Researcher: The target is ATP synthase subunit delta from Thermotogota: MKNPSPKVLRVYAKALLTGDTAQTLKGLRILQEALSIERYRSVLFNPSVPKSERIAALTSLLRAESSYSEVLERFLEEVFEKRREKILLNLAQVFERLLAERRKGTEGTIYMPFPASEEQKAFVSQELSAYFERKGYEPPIRFAFVLQPGLLGGLKVSVDDHILDLSLQAQLLKAERHLNAEER

The starting minibinder is: SEEELVAMLAEILELYSRILLFDFKQGNHDYVREQIARIRVLIGDRERLQRILREFERKVARAAQ

Folding the sequences together gives this model.
């Protein structure tokens, strides 16, 4: 059986982002540890053992460790149905990394042409946070403010190596390039 | 398409207008008026963008009183 790709592992980890993620992570670690034990491995990876018995063994273990959830049971049913039980060897680490990425959120920098008051900073941060959340950036979204006195025609925002230039010149150039490309 | 470009510009103009209105109420009157003049040139005769700009200009006029 082929090892799952990092992309497949991440898809399965994202599917578990519902409900109590701390309990889910605990359960995934328990399942990973169980697979380090030869007796459990010989049963769980043995296709001659009925799928229902393998799931029941794992859910009994989760209950004994106070880590059971319906989310994990449904997940195990899918995993064994698709014959992807090997993901359990590495999924806890991938899930933990995914949770750490979510807590980190998104960081950006707002460039202002004049010194902003705290009220102005709060308002601009709120508006831009809402904008970037609608564009799919992971909350919480936090901004540092930088004074750039030569900045004309708007705000410049940098998020995750993307630069959103809200200046009139940048938007005009962007619009002109788009129209010229369509003419070709 | 041109419709997609105008829709994108409308979204950005609405966001920028809200920020500029707040800046106007904080006392940055000359800056905001300069930005309105530049926006007017940029959007040309595009009806959707003109409508957004006129609504914003009315809000600025009310805030100036």
């Amino acid at each position: 059986m082929k090892n799952p790709s990092p992309k497949v592992l991440r898809v399965y980890a994202k599917a578990l982002l519902t409900g109590d993620t701390a309990q889910t992570l605990k359960g995934l670690r328990i399942l990973q540890e169980a697979l380090s034990i030869e007796r459990y491995r010989s049963v769980l990876f043995n296709p001659s053992v009925p799928k229902s018995e393998r799931i029941a063994a794992l859910t009994s273990l989760l209950r004994a460790e106070s880590s059971y959830s319906e989310v994990l049971e449904r997940f195990l049913e899918e995993v064994f149905e698709k014959r992807r039980e090997k993901i359990l060897l590495n999924l806890a680490q991938v899930f933990e990394r995914l949770l750490a990425e979510r807590r980190k959120g998104t960081e950006g920098t707002i460039y202002m042409p004049f010194p902003a008051s705290e009220e102005q900073k709060a308002f601009v941060s709120q508006e831009l946070s809402a904008y970037f959340e609608r564009k799919g950036y992971e909350p919480p979204i936090r901004f540092a403010f930088v004074l750039q006195p030569g900045l004309l025609g708007g705000l410049k925002v940098s998020v995750d190596d993307h630069i959103l230039d809200l200046s009139l010149q940048a938007q005009l150039l962007k619009a002109e390039r788009h129209l010229n490309a369509e003419e070709r | 398409s041109e419709e997609e470009l105008v829709a994108m510009l409308a979204e950005i103009l609405e966001l920028y207008s809200r920020i500029l209105l707040f800046d106007f109420k904080q006392g940055n009157h000359d800056y905001v008026r300069e930005q309105i003049a530049r926006i007017r040139v940029l959007i040309g005769d595009r009806e959707r963008l003109q409508r957004i700009l006129r609504e914003f200009e009315r809000k600025v006029a009310r805030a100036a009183q």

Modeller: All structures and outcomes here are computed predictions, not measurements.

Researcher: The first mutant changes E to K at position 11, in the binder's first helix. The starting design has no reliable placement on the target, so its contacts are unknown. Does predicted binding get worse or better?

Modeller: Worse, most likely. The change reverses a charge, but the mutant cannot be placed reliably either, so no contact explains the loss. The starting design remains the parent.

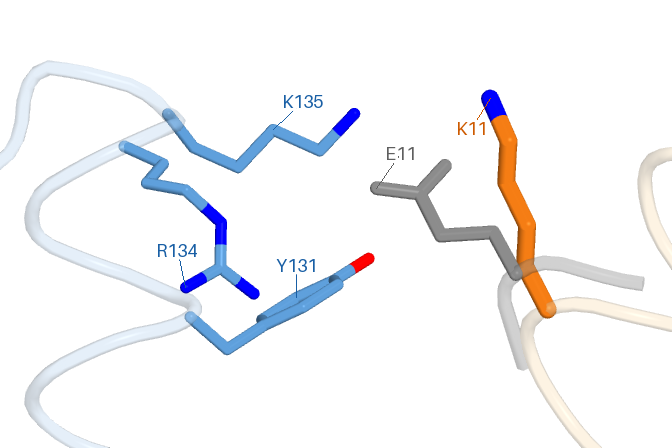
E to K at position 11 with target Y131, R134 and K135, showing the old side chain in gray, the new in orange and target residues in blue. Only one of the repeated predictions is pictured each time, with dashes for its possible hydrogen bonds; the text counts only contacts that most of the models share.

Researcher: Next come L to Q at position 15, R to A at 18 and, in a loop, R to P at 46, all with unknown contacts. Mutant and parent are predicted to bind about equally: true or false?

Modeller: False; the mutant is predicted to bind worse and is dropped. Its placement stays uncertain, and the three effects cannot be separated.

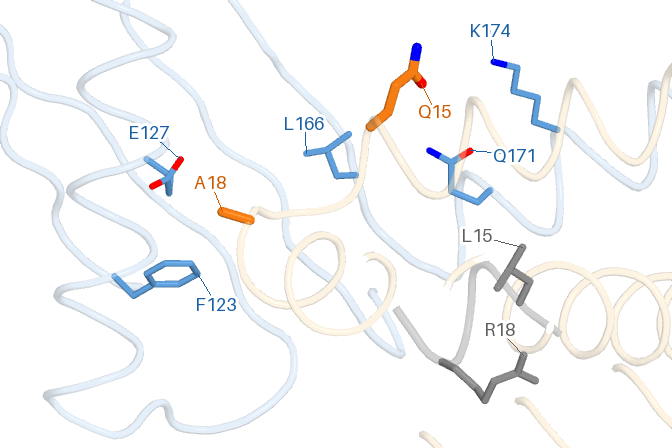
L to Q at position 15 and R to A at 18, with the old binder overlaid on the new pose, beside target F123, E127, L166, Q171 and K174.

Researcher: My colleague expects L to T at position 42, in the second helix and again without known contacts, to weaken binding. Is that true?

Modeller: No, predicted binding is far stronger, and this becomes the parent. The binder now takes a defined position, with its T42 against target Q169 and L172. A smaller, partly polar side chain may suit this mixed surface better than leucine.

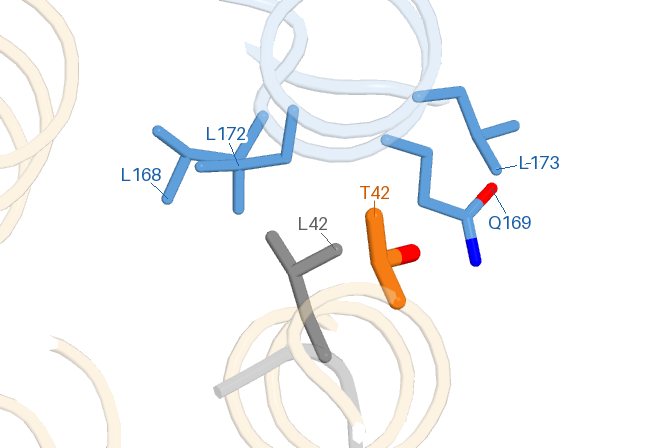
L to T at position 42, with target L168, Q169, L172 and L173.

Researcher: Take L to I at position 15 and D to N at 23. Binder L15 rests on target E127 and Y131, while D23 grazes target F114 and Q120. The claim is that this binds better. Agree or disagree?

Modeller: Disagree; predicted binding is far worse, so the parent stays. The defined placement is lost. Isoleucine branches close to the backbone and may fit poorly in this helix, though either change could be responsible.

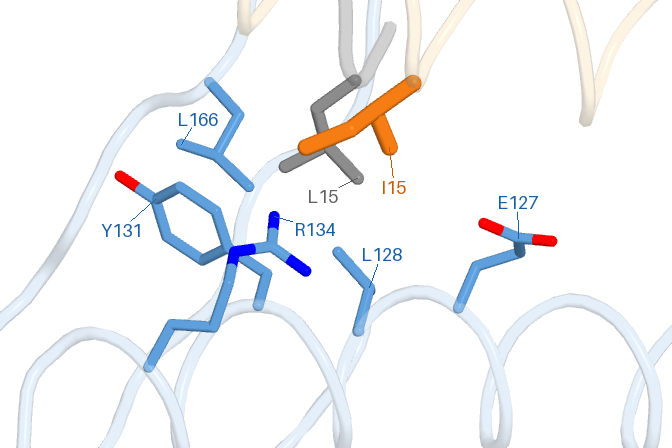
L to I at position 15, with target E127, L128, Y131, R134 and L166.

Researcher: Does E to D at position 2 with L to E at 9 gain or lose affinity? Binder E2 touches target L179 near the like-charged E182, and binder L9 lies against target L172.

Modeller: It loses much of its predicted affinity and is discarded. No dependable arrangement remains. Putting a charge against leucine is a plausible cause, although that change is not isolated.

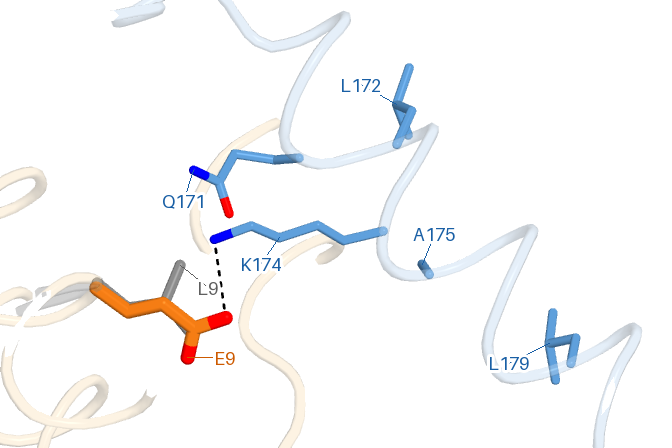
L to E at position 9, with target Q171, L172, K174, A175 and L179.

Researcher: Binder Q35 brushes target G153 and G154. Does Q to E at position 35 bind more tightly than the parent?

Modeller: No, less tightly in the prediction, so the parent stands. E35 keeps those light contacts, and binder R38 now meets target G153. The contacts do not clearly explain the loss.

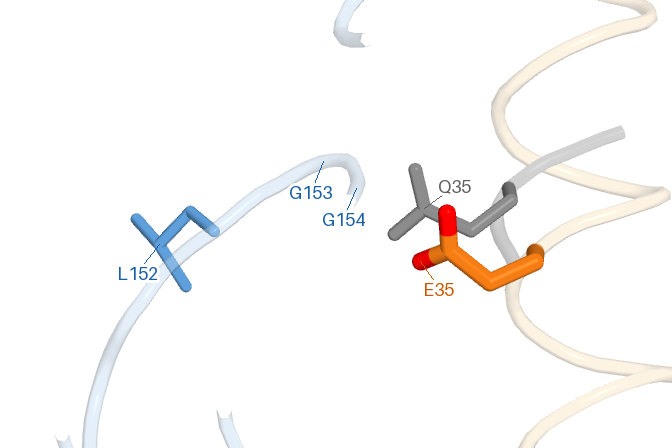
Q to E at position 35, with target L152, G153 and G154.

Researcher: Binder loop residue N28 lightly touches target F114 and Q120. Does binding get worse or better with N to Y at position 28?

Modeller: Far worse, the prediction says, and the parent is unchanged. The binder no longer settles in one place. Perhaps the larger ring is hard to accommodate among its present neighbours.

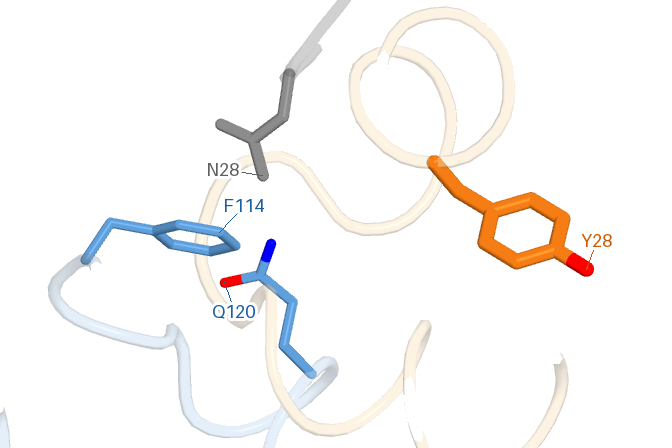
N to Y at position 28, overlaid on the parent's pose, with target F114 and Q120.

Researcher: Now L to E at position 9, Y to M at 31 and R to M at 38. Binder L9 contacts target L172, Y31 lies on target P113 and F114, and R38 has no steady partner. Mutant and parent bind about equally: true or false?

Modeller: False; modelled binding is far worse, and the mutant is set aside. As before with glutamate at 9, placement becomes unreliable. Losing the ring at 31 may also contribute.

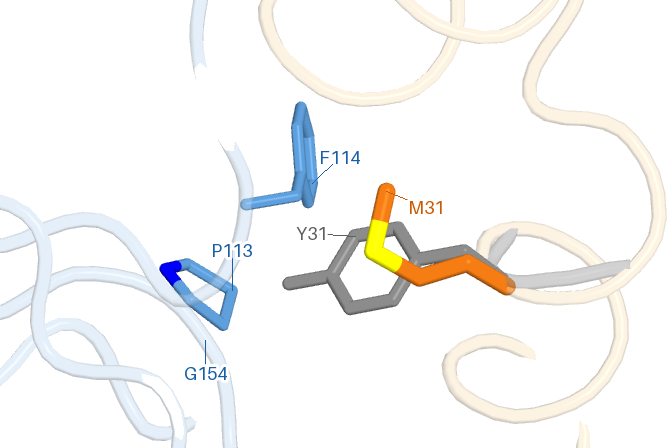
Y to M at position 31, overlaid on the parent's pose, with target P113, F114 and G154.

Researcher: Consider Y to F at position 31, Q to E at 35 and R to K at 38. The first sits on target P113 and F114, the second skims the target's glycines, and the third lacks steady contact. Is my colleague right to expect poorer binding?

Modeller: Yes, predicted binding is poorer, so the parent stays. Positions 31 and 35 keep their contacts and K38 grazes target Q169, but binder L5 loses target H178. Glutamate at 35, already unfavorable alone, may account for the decline.

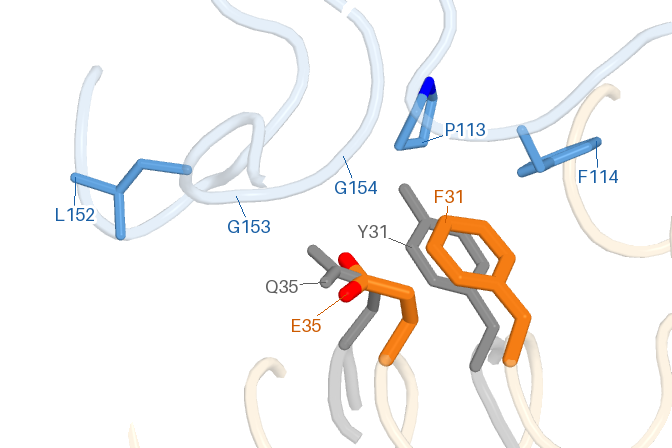
Y to F at position 31 and Q to E at 35, with target P113, F114, L152, G153 and G154.

Researcher: Next are V to E at position 6, I to T at 39 and T to A at 42. Binder V6 has no steady contact, I39 brushes target L168, and T42 meets target Q169 and L172. This binds better: agree or disagree?

Modeller: Disagree; it is expected to bind worse and is not kept. T39 sits more firmly on target L168, but A42 reaches only target Q169. Alanine may be too small here, though the other changes cloud that reading.

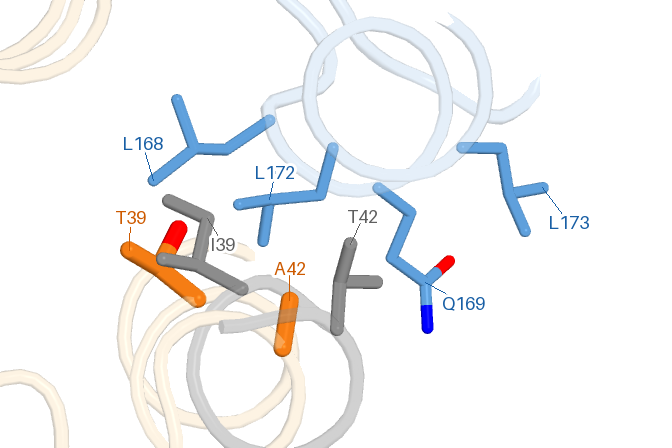
T to A at position 42 and I to T at 39, with target L168, Q169, L172 and L173.

Researcher: Explain whether L to M at position 13 with D to S at 23 gains or loses affinity. Binder L13 presses on target L168, and D23 skims target F114 and Q120.

Modeller: Predicted affinity falls sharply, leaving the parent in place. The mutant has no trustworthy placement. Flexible methionine may fit target L168 less well, but serine's effect cannot be separated out.

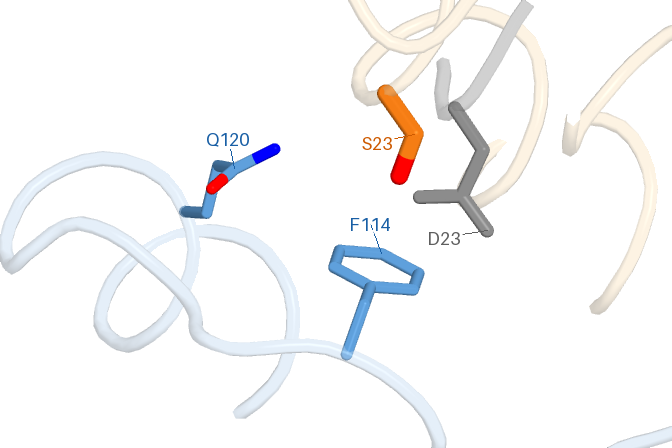
D to S at position 23, with target F114 and Q120.

Researcher: Does V to A at position 6 with Q to D at 26 bind more tightly? Binder V6 lacks a steady partner, while Q26 rests against target Q120.

Modeller: No, far less tightly as modelled, so neither change is kept. Placement becomes uncertain. Aspartate is shorter than glutamine and less favorable in helices, which could undermine that contact.

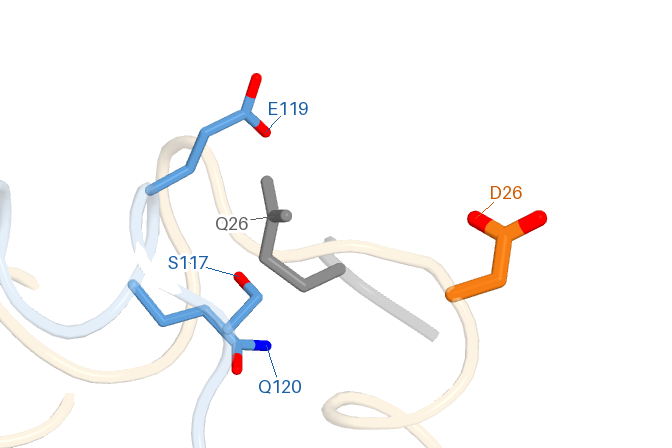
Q to D at position 26, with target S117, E119 and Q120.

Researcher: Binder I43 makes no steady contact, and R46 just reaches target L179. Is binding worse or better with I to V at position 43 and R to S at 46?

Modeller: Worse, according to the prediction, and the parent stays. V43 grazes target L168, while S46 has no lasting contact. These small shifts leave the cause unclear.

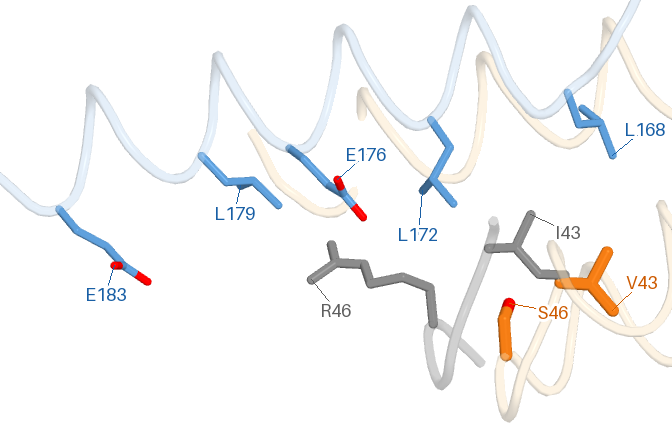
R to S at position 46 and I to V at 43, with target L168, L172, E176, L179 and E183.

Researcher: Now D to F at position 23 with N to Y at 28. Both old residues lightly touch target F114 and Q120. Mutant and parent bind about equally: true or false?

Modeller: False; the mutant is predicted to bind far better and becomes the parent. F23 nestles against target M112, F114, Q120 and V124, and Y28 lies on target F114. Replacing a charge with a ring probably suits this largely hydrophobic patch. Tyrosine at 28 alone is strongly unfavorable, so F23 makes the difference in that setting; whether it needs Y28 is unknown.

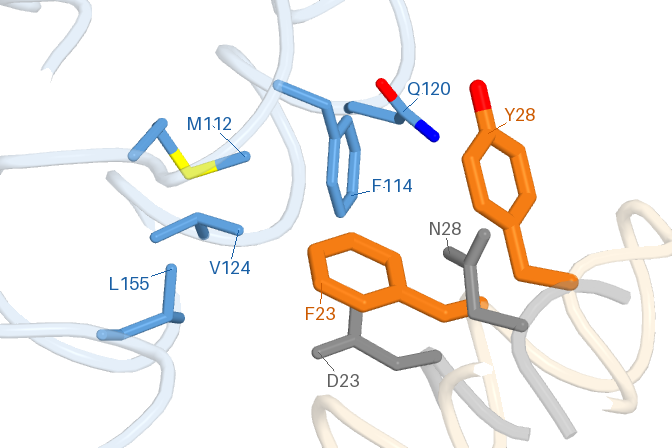
D to F at position 23 and N to Y at 28, with target M112, F114, Q120, V124 and L155.

Researcher: Take Y to W at position 31, Q to E at 35 and R to E at 54. Binder Y31 contacts target P113 and F114, Q35 brushes target L152, G153 and G154, and R54, in the binder's third helix, has no steady contact. My colleague expects weaker binding. Is that so?

Modeller: No, computed binding is stronger, making this the parent. W31 keeps the old contacts and adds target L155. E35 hydrogen-bonds to the backbone of target G154, and binder Y28 to target Q120. Meanwhile, binder I19 loses target L155, and R46 loses a salt bridge with target E176. Since E35 appears in weaker mutants earlier, its value may depend on neighbours such as the larger ring. No single change can take the credit.

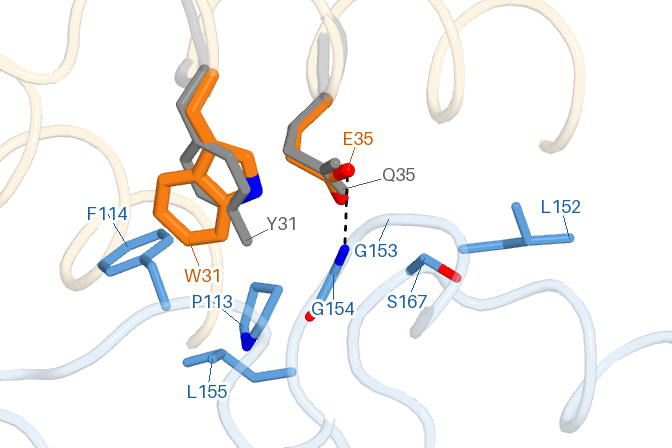
Y to W at position 31 and Q to E at 35, with target P113, F114, G153, G154 and L155.

Researcher: Consider E to A at position 11, R to E at 18 and F to Y at 22. Binder E11 touches target Y131 and forms salt bridges with target R134 and K135. Binder R18 pairs with target E127, near the like-charged R134, and F22 rests on target Q120 and F123. This binds better: agree or disagree?

Modeller: Disagree; predicted binding is worse, so the parent stands. A11 loses contact, and E18 only grazes target F123 and E127. Y22 keeps its partners, and binder Y16 gains a hydrogen bond to the backbone of target L155. The lost salt bridges probably outweigh that gain.

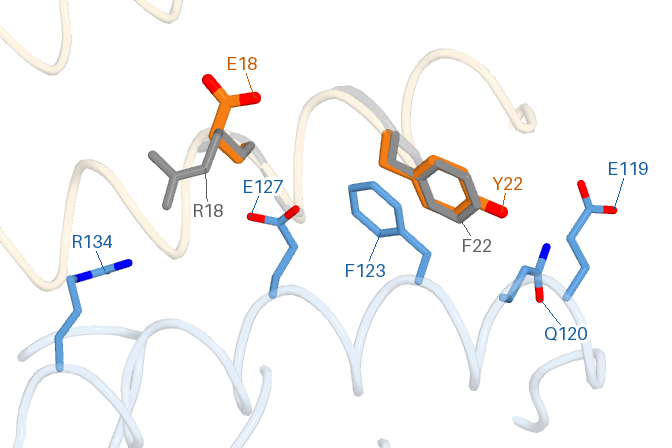
F to Y at position 22 and R to E at 18, with target E119, Q120, F123, E127 and R134.

Researcher: Is affinity gained or lost with R to Y at position 18, W to M at 31 and E to Q at 35? Binder R18 pairs with target E127, W31 covers target P113, F114 and L155, and E35 hydrogen-bonds to target G154.

Modeller: Predicted affinity drops greatly, and the mutant cannot be positioned reliably. Removing a salt bridge, a broad ring and a charged hydrogen-bond acceptor together may cost too many anchors, though their shares are unknown.

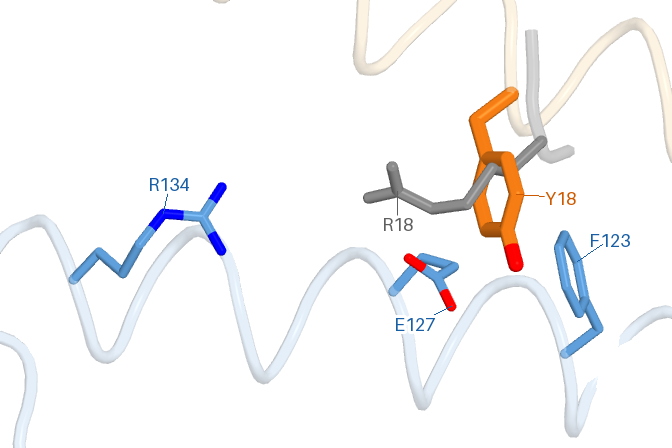
R to Y at position 18, with target F123, E127 and R134.

Researcher: Which design is best overall?

Modeller: The current parent, which carries the new residues F23, Y28, W31, E35, T42 and E54. It is predicted to bind far better than the start, with a confidently modelled interface: SEEELVAMLAEILELYSRILLFFFKQGYHDWVREEIARIRVTIGDRERLQRILEEFERKVARAAQ

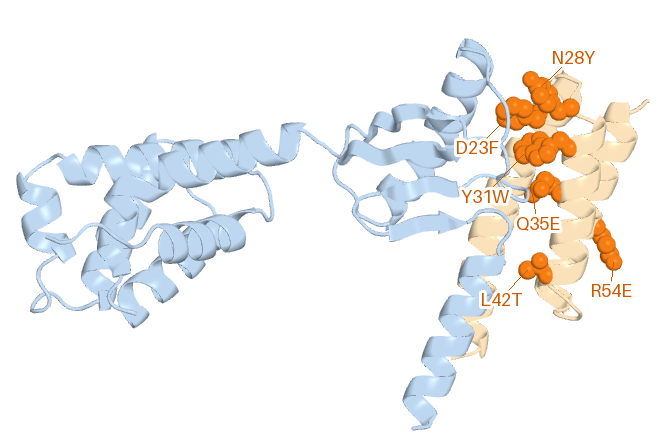
The final complex, with the target pale blue, the binder pale orange and side chains that differ from the start as orange spheres.

Researcher: What does this target want from a binder?

Modeller: The predictions favor aromatic rings at binder positions 23, 28 and 31, gathered around target F114, and threonine at 42 against target L168 and Q169. Along the binder's first helix, they favor hydrophobic L5, L9, I12, L13 and Y16 against a leucine-rich target surface, with L15 on target Y131 and F22 on target F123. Polar contacts complete the interface: binder E11 with target R134 and K135, R18 with target E127, Q26 with target Q120, and E35 with target G154.

They disfavor leucine at 42 and, judging from combined changes, a charge at 9, aspartate at 26, methionine at 31 and loss of the salt bridges at 11 and 18. Y28 and E35 each lower predicted binding when introduced alone, so they are favored only alongside their accompanying changes.